Student: Which surface of the target, a restriction endonuclease from Lactobacillaceae, does this 92-residue minibinder cover?

Target: MDRFEKMMINLLSKMGYKGPDGDAWVTQKTNDGGIDGILNQDPLGLRKVLIQVKRYEEGNNVGRQTISQFHGDLDLQGADRGVFITTSSFTKGAEMAAKTFNIKLIDGDTLTKLMIDYKVGVQVQKTYELFEIDNDFFDLIRKIIKHLI

Starting binder: SPRRRRYRGTLTLAVAPAAAASADDDPFPLVRAEPADRPLPDELEIYDEDDRLAFRLRRDPATGRHILRDPDDVTVAAFSSRGGTAVRRAPR

Computed backbone of the complex, before any changes:
């Protein structure tokens, strides 16, 4: 049971992808064809969201073949929807495949935004509002004032 | 204020604790920049309320990512300019 996969399930649950009476769990790695988690949107599990997660270093991007494999796994499970999460990025081929298969992709930049927005797996230190001041003539660099919230 | 202010978005500093990933992962800083209506400029300086320089921001043309530096030019973070998505960067 990997803590990162559990965190992703918590994130999606807070975003509303687990119904109030539904279940969510981390799956066994060897027996579920690469599926890392399941969220039921209803108590009977009639509507399922399947999750696959890849923790990759920057530059190690998720390609078309990986998304196509995940699609096959979704079909075998009879799932309605799939979400593929990576800490890195997706190739253009992966993005095209995901659009074709109706698979939601979450790359590292989007994941960081979601974790901060939903306060899952991060501690927010400071948030600033940024305000641009009207420039005087001949200013070459824009001046912005941060304002602590 | 006699000068007009225009909201440009938010900048959020966060930390991802090591326990959030695995025992082998170190804590690392995360920065989220969420521009308002326009993308952030390629170069800008961010000041605090006391008119002290807080950050310099510059878009790296080689990678296309924005680099956030403190006043001593130490890199704090790097992020993609796509829609204000936050991006982590390891400290030097």
């Amino acid at each position: 049971m990997d803590r990162f996969e559990k965190m992703m399930i918590n994130l999606l649950s807070k975003m509303g992808y687990k119904g109030p009476d539904g279940d969510a769990w981390v799956t066994q790695k060897t027996n579920d064809g690469g599926i890392d988690g399941i969220l039921n949107q209803d108590p009977l599990g009639l509507r399922k969201v399947l999750i696959q997660v890849k923790r990759y270093e920057e530059g190690n991007n998720v390609g078309r073949q990986t998304i196509s494999q995940f699609h096959g796994d979704l079909d075998l499970q009879g799932a309605d929807r799939g979400v593929f999460i990576t800490t890195s990025s997706f190739t253009k081929g992966a993005e095209m495949a995901a659009k074709t298969f109706n698979i939601k992709l979450i790359d590292g930049d989007t994941l960081t935004k979601l974790m901060i927005d939903y306060k899952v797996g991060v501690q927010v230190q400071k948030t600033y509002e940024l305000f641009e001041i009207d420039n005087d003539f001949f200013d070459l660099i824009r001046k912005i004032i941060k304002h602590l919230i | 204020s006699p000068r007009r202010r225009r909201y440009r978005g938010t900048l959020t500093l966060a930390v991802a604790p090591a326990a959030a990933a695995s025992a082998d992962d170190d804590p690392f800083p995360l920065v989220r920049a969420e521009p308002a209506d326009r993308p952030l400029p390629d170069e800008l300086e961010i000041y605090d309320e006391d008119d002290r320089l807080a950050f310099r921001l510059r878009r790296d043309p080689a990678t296309g990512r924005h680099i956030l530096r403190d006043p001593d030019d130490v890199t704090v973070a790097a992020f993609s300019s796509r829609g204000g998505t936050a991006v982590r960067r390891a400290p030097r």

Tutor: Mainly the target strands spanning Gln123 to Ile133 and Lys143 to Leu148, whose backbones pair with binder strands, plus nearby helices. All structures and binding effects here are computed, not measured.

Student: Does the first trial, p.Tyr7Val with p.Ile46Leu, gain or lose affinity?

Tutor: It is predicted to lose affinity. Originally, binder Tyr7 rests on target Glu129 and Phe131, and binder Ile46 on target Lys146. The variant has no reliable pose, so neither replacement can be singled out.

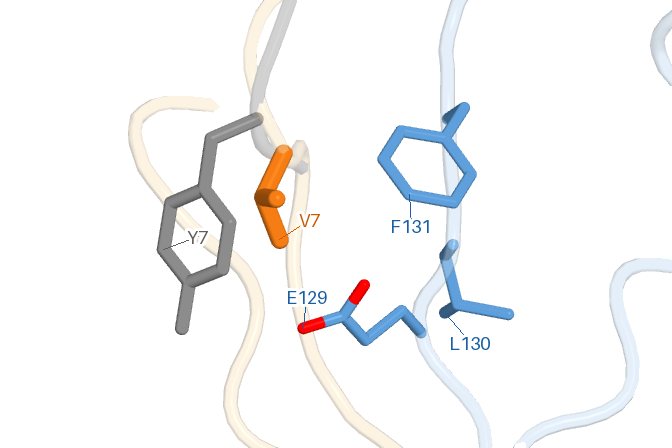
The p.Tyr7Val site by target Glu129, Leu130 and Phe131, with the old side chain gray, the new one orange and target residues blue. Dashes in these pictures mark polar contacts in a single prediction; a bond that most other predictions lack is treated as absent in the text.

Student: Should p.Asp25Phe go into affinity maturation?

Tutor: No, it is expected to undermine binding. Binder Asp25 lies in a loop without lasting target contact, and the variant's placement is uncertain, so the contacts offer no explanation.

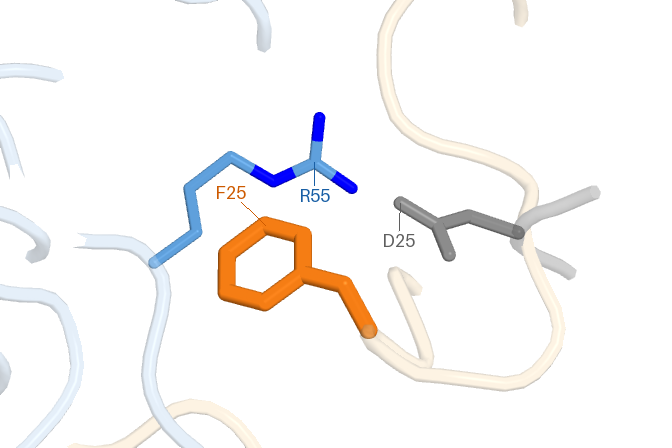
The p.Asp25Phe variant laid onto the earlier pose, near target Arg55.

Student: With p.Asp51Tyr, would binding suffer?

Tutor: No, it is predicted to hold about steady. Neither side chain at this loop position keeps contact with the target. The starting design remains the incumbent.

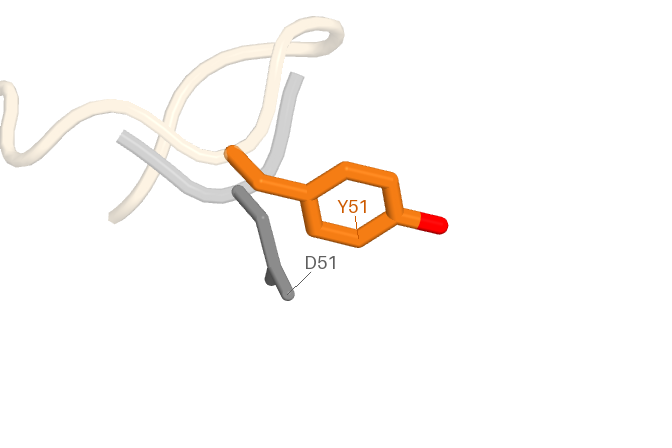
The p.Asp51Tyr site, old binder laid onto the new pose, with no target residue close enough to draw.

Student: Does p.Ala19Leu make a better binder?

Tutor: By prediction, yes. Binder Ala19 offers a backbone hydrogen bond to target Arg3. Leucine instead nestles against target Phe4, Met7 and Met115, while binder Pro17 takes over the bond. Covering that hydrophobic patch probably explains the gain. This becomes the incumbent.

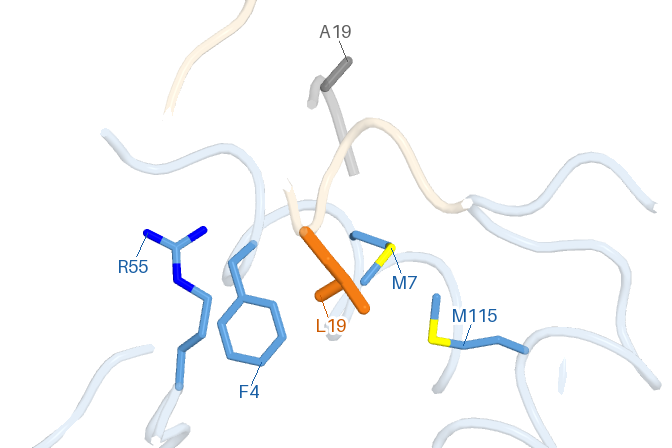
The p.Ala19Leu site, old binder laid onto the new pose, with target Phe4, Met7, Arg55 and Met115.

Student: Verdict on p.Ala20Asn with p.Leu44Ala?

Tutor: Beneficial, as modelled, and both are kept. Binder residue 20 retains its backbone hydrogen bond to target Arg55. In the incumbent, Leu44 has no stable contact, whereas Ala44 sits against target Arg142 and Ile144, joined by binder Pro41. A smaller side chain may let the strands approach, though neither replacement is tested alone.

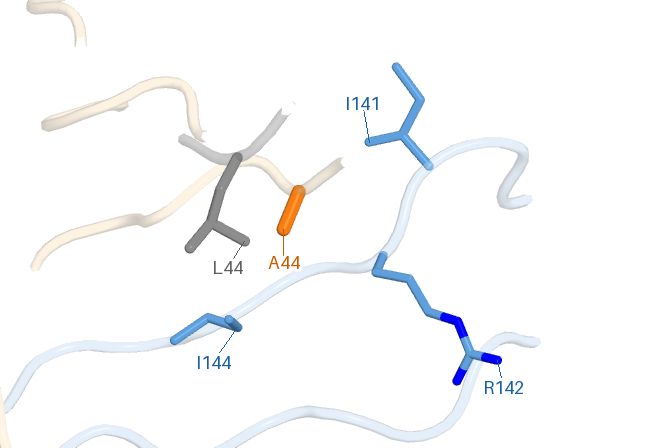
The p.Leu44Ala site with target Ile141, Arg142 and Ile144.

Student: How would p.Ala14Tyr with p.Ala90Arg change the interaction?

Tutor: They are predicted to strengthen it, and both carry forward. On the binder's first strand, Ala14 touches target Val124; tyrosine also reaches Ile116, Val122 and Gln123, a largely nonpolar surface suited to a ring. Binder residue 90 makes no lasting contact either way. Tyrosine is the likelier contributor, but the pair is never separated and the pose shifts.

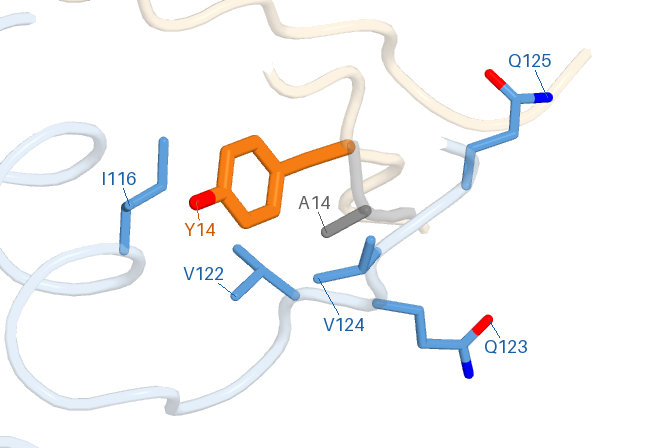
The p.Ala14Tyr site with target Ile116, Val122, Gln123, Val124 and Gln125.

Student: Tell me whether p.Ser1Val gains or loses affinity.

Tutor: Neither; computed affinity is about unchanged, so the incumbent stays. Valine gives up the hydrogen bond from binder Ser1 to target Asp136, suggesting that this terminal contact matters little.

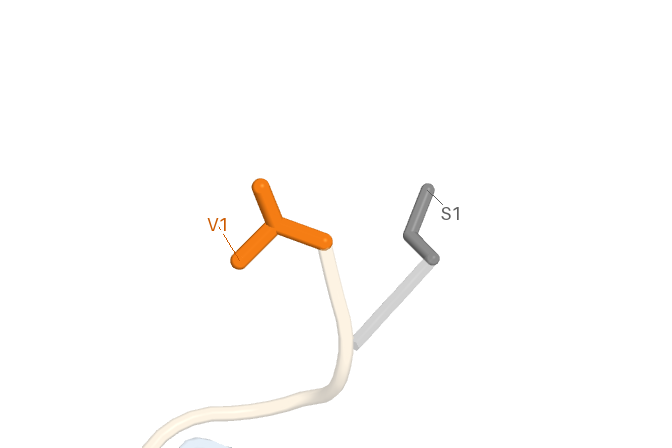
The p.Ser1Val site, old binder laid onto the new pose, with no target residue close enough to draw.

Student: Should p.Pro17Thr with p.Arg38His go forward?

Tutor: No, predicted binding falls sharply. Binder Pro17 only grazes target Gly121, while threonine forms a backbone hydrogen bond with it. However, histidine loses binder Arg38's salt bridge to target Glu132. That loss, or giving up proline's rigidity, could be responsible.

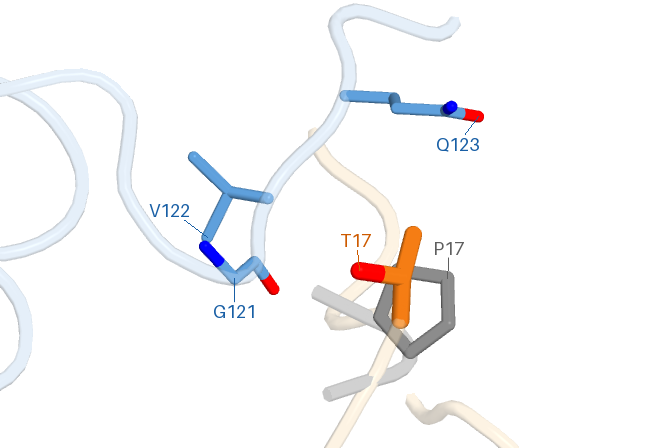
The p.Pro17Thr site, old binder laid onto the new pose, with target Gly121, Val122 and Gln123.

Student: Would binding suffer with p.Arg6Tyr?

Tutor: No, it is expected to stay much the same. Binder residue 6 keeps its backbone pairing with target Glu132. Tyrosine trades a salt bridge to target Asp134 for packing and another hydrogen bond with Glu132, apparently an even exchange. The incumbent keeps arginine.

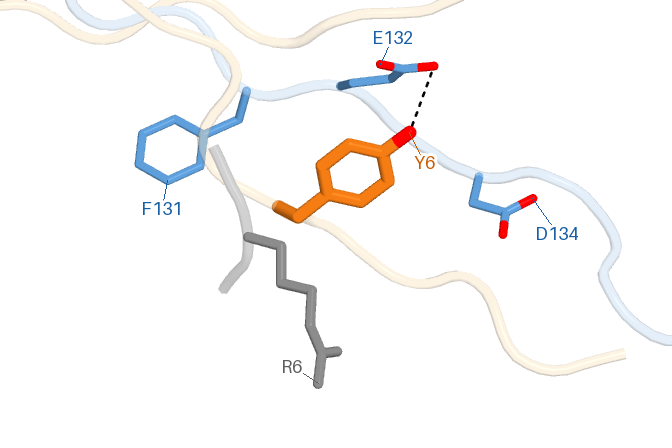
The p.Arg6Tyr site with target Phe131, Glu132 and Asp134.

Student: Do p.Tyr7Asn and p.Ala16Thr make a better binder?

Tutor: No, a far worse one by prediction. Binder Tyr7 lies across target Glu129 and Phe131, whereas asparagine merely brushes Leu130 and Phe131. Binder residue 16 goes from glancing contacts to leaning on target Gly121, and the pose shifts. Both unfavorable variants at position 7 remove the ring, which suggests it matters, though each includes another replacement.

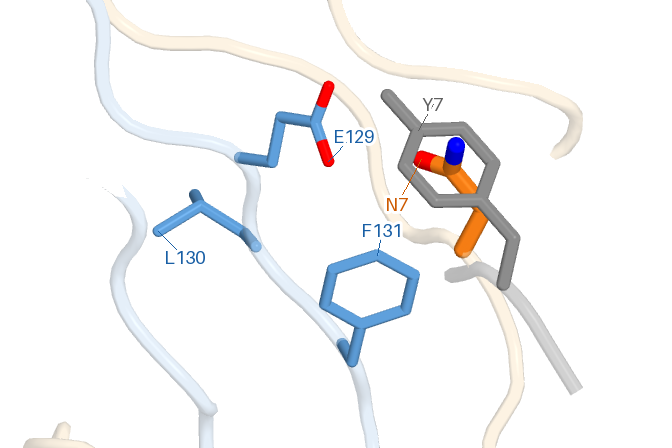
The p.Tyr7Asn site with target Glu129, Leu130 and Phe131.

Student: Verdict on p.Val15Arg?

Tutor: Predicted to be beneficial, making it the incumbent. At binder position 15, both residues pair with target Gln123 through the backbone and lie against Gln125, so the local contacts don't explain the gain. The pose shifts, bringing binder Leu11 onto target Leu130, and binder Pro41 and Ala44 onto target Arg142, while other contacts disappear.

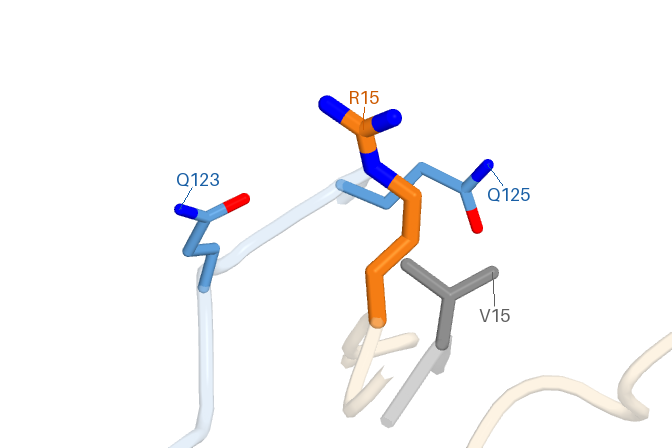
The p.Val15Arg site with target Gln123 and Gln125.

Student: How would p.Ala44Val change the interaction?

Tutor: It is expected to weaken it greatly. Binder Ala44 fits against target Arg142 and Ile144; valine ends up on Leu130 in an altered pose. Together with the earlier leucine, this suggests little room for a branched side chain.

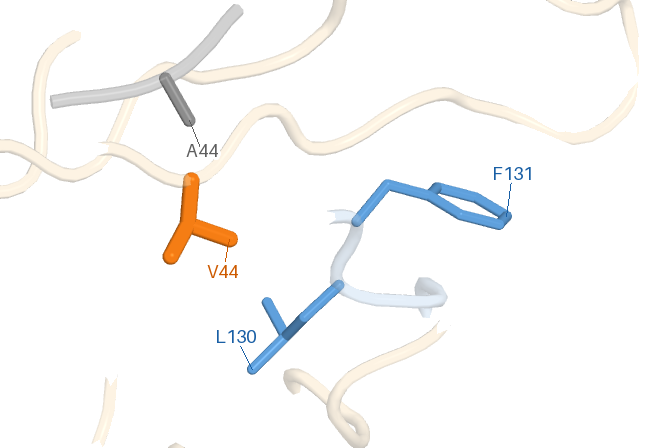
The p.Ala44Val site, old binder laid onto the new pose, with target Leu130 and Phe131.

Student: Does p.Glu45Ile gain or lose affinity?

Tutor: It loses a great deal of computed affinity. Binder Glu45 touches target Ile141 and pairs through its backbone with Arg142 and Ile144. Isoleucine instead pairs with target Phe131 and touches Ile133. The hydrophobic side chain may favor a different, poorer strand pairing.

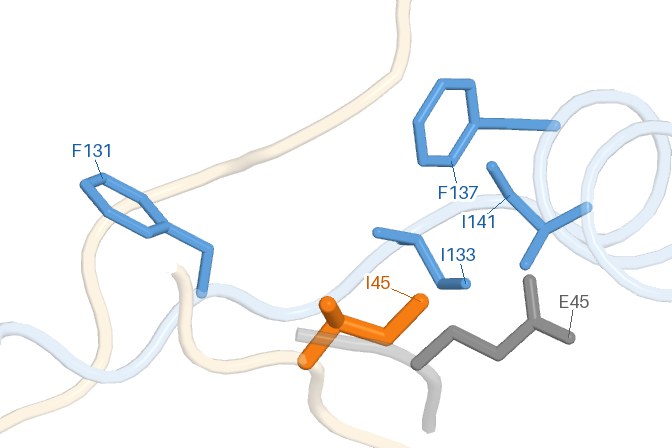
The p.Glu45Ile site, old binder laid onto the new pose, with target Phe131, Ile133, Phe137 and Ile141.

Student: Should p.Tyr47Lys with p.Asp48Tyr go into maturation?

Tutor: No, they are predicted to undermine binding severely. Binder Tyr47 lies along target Lys143, its backbone bonded to Ile144 and Lys146; lysine moves to Glu129 and Phe131. Binder residue 48 leaves its faint contact with target Ile145 and Lys146 for Lys126 and Tyr128. Repulsion from Lys143 is plausible, but either replacement could drive the move.

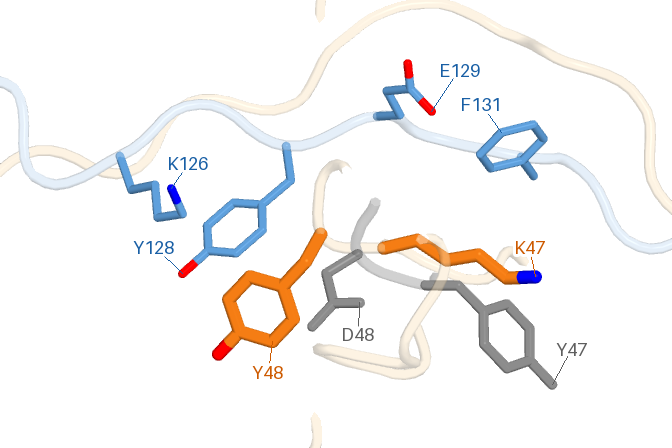
The p.Tyr47Lys and p.Asp48Tyr sites, old binder laid onto the new pose, with target Lys126, Tyr128, Glu129 and Phe131.

Student: With p.Ile46Lys, would binding suffer?

Tutor: Yes, heavily, by prediction. Binder Ile46 rests against target Ile144 and Lys146, while lysine scarcely reaches Glu129 as the pose shifts. A positive charge probably suits neither the hydrophobic isoleucine nor the like-charged lysine.

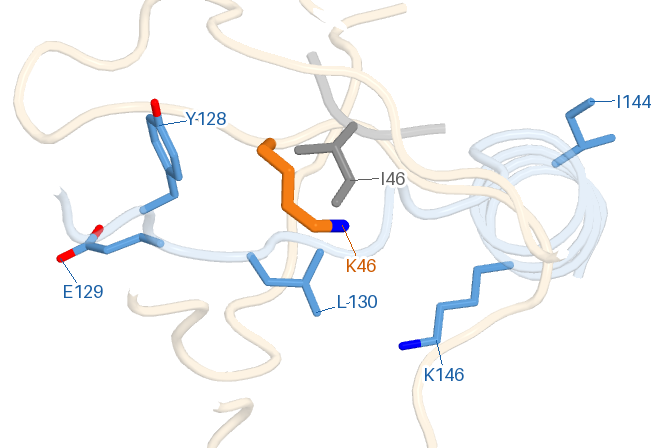
The p.Ile46Lys site with target Tyr128, Glu129, Leu130, Ile144 and Lys146.

Student: Which design is best overall?

Tutor: The one carrying p.Ala14Tyr, p.Val15Arg, p.Ala19Leu, p.Ala20Asn, p.Leu44Ala and p.Ala90Arg. It is predicted to bind far better than the start, with a confidently modelled interface.

Final binder: SPRRRRYRGTLTLYRAPALNASADDDPFPLVRAEPADRPLPDEAEIYDEDDRLAFRLRRDPATGRHILRDPDDVTVAAFSSRGGTAVRRRPR

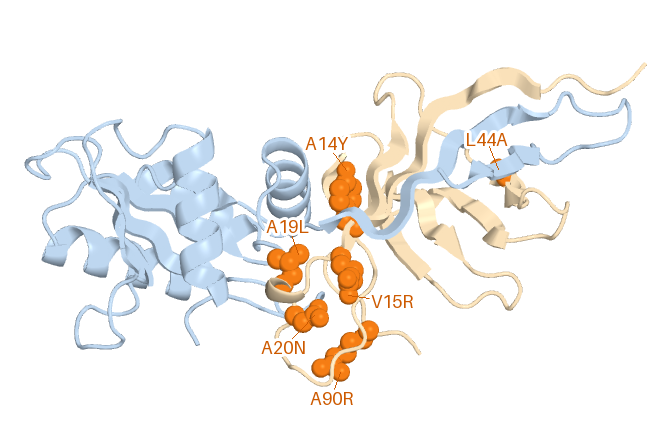
The final complex, target pale blue and binder pale orange, with side chains that differ from the start as orange spheres.

Student: What does this target want from a binder?

Tutor: The predictions favor backbone pairing along both target strands: binder residues 4 to 15 with the stretch from Gln123 to Asp134, and binder residues 45 and 47 with Arg142 to Lys146.

They favor hydrophobic Leu19 on the target's Phe4 and Met115, and arginine over valine at binder position 15. With less certainty, they favor binder tyrosines at 7, 14 and 47, against target Phe131, Val124 and Lys143 respectively. Binder position 44 seems to need a small side chain, 45 prefers glutamate to isoleucine, and 46 suits a nonpolar one.

They argue against bulk at 44, positive charge at 46, phenylalanine at 25, and replacing Pro17 and Arg38 together. Above all, they disfavor changes that pull binder residues 44 to 47 away from their partner strand.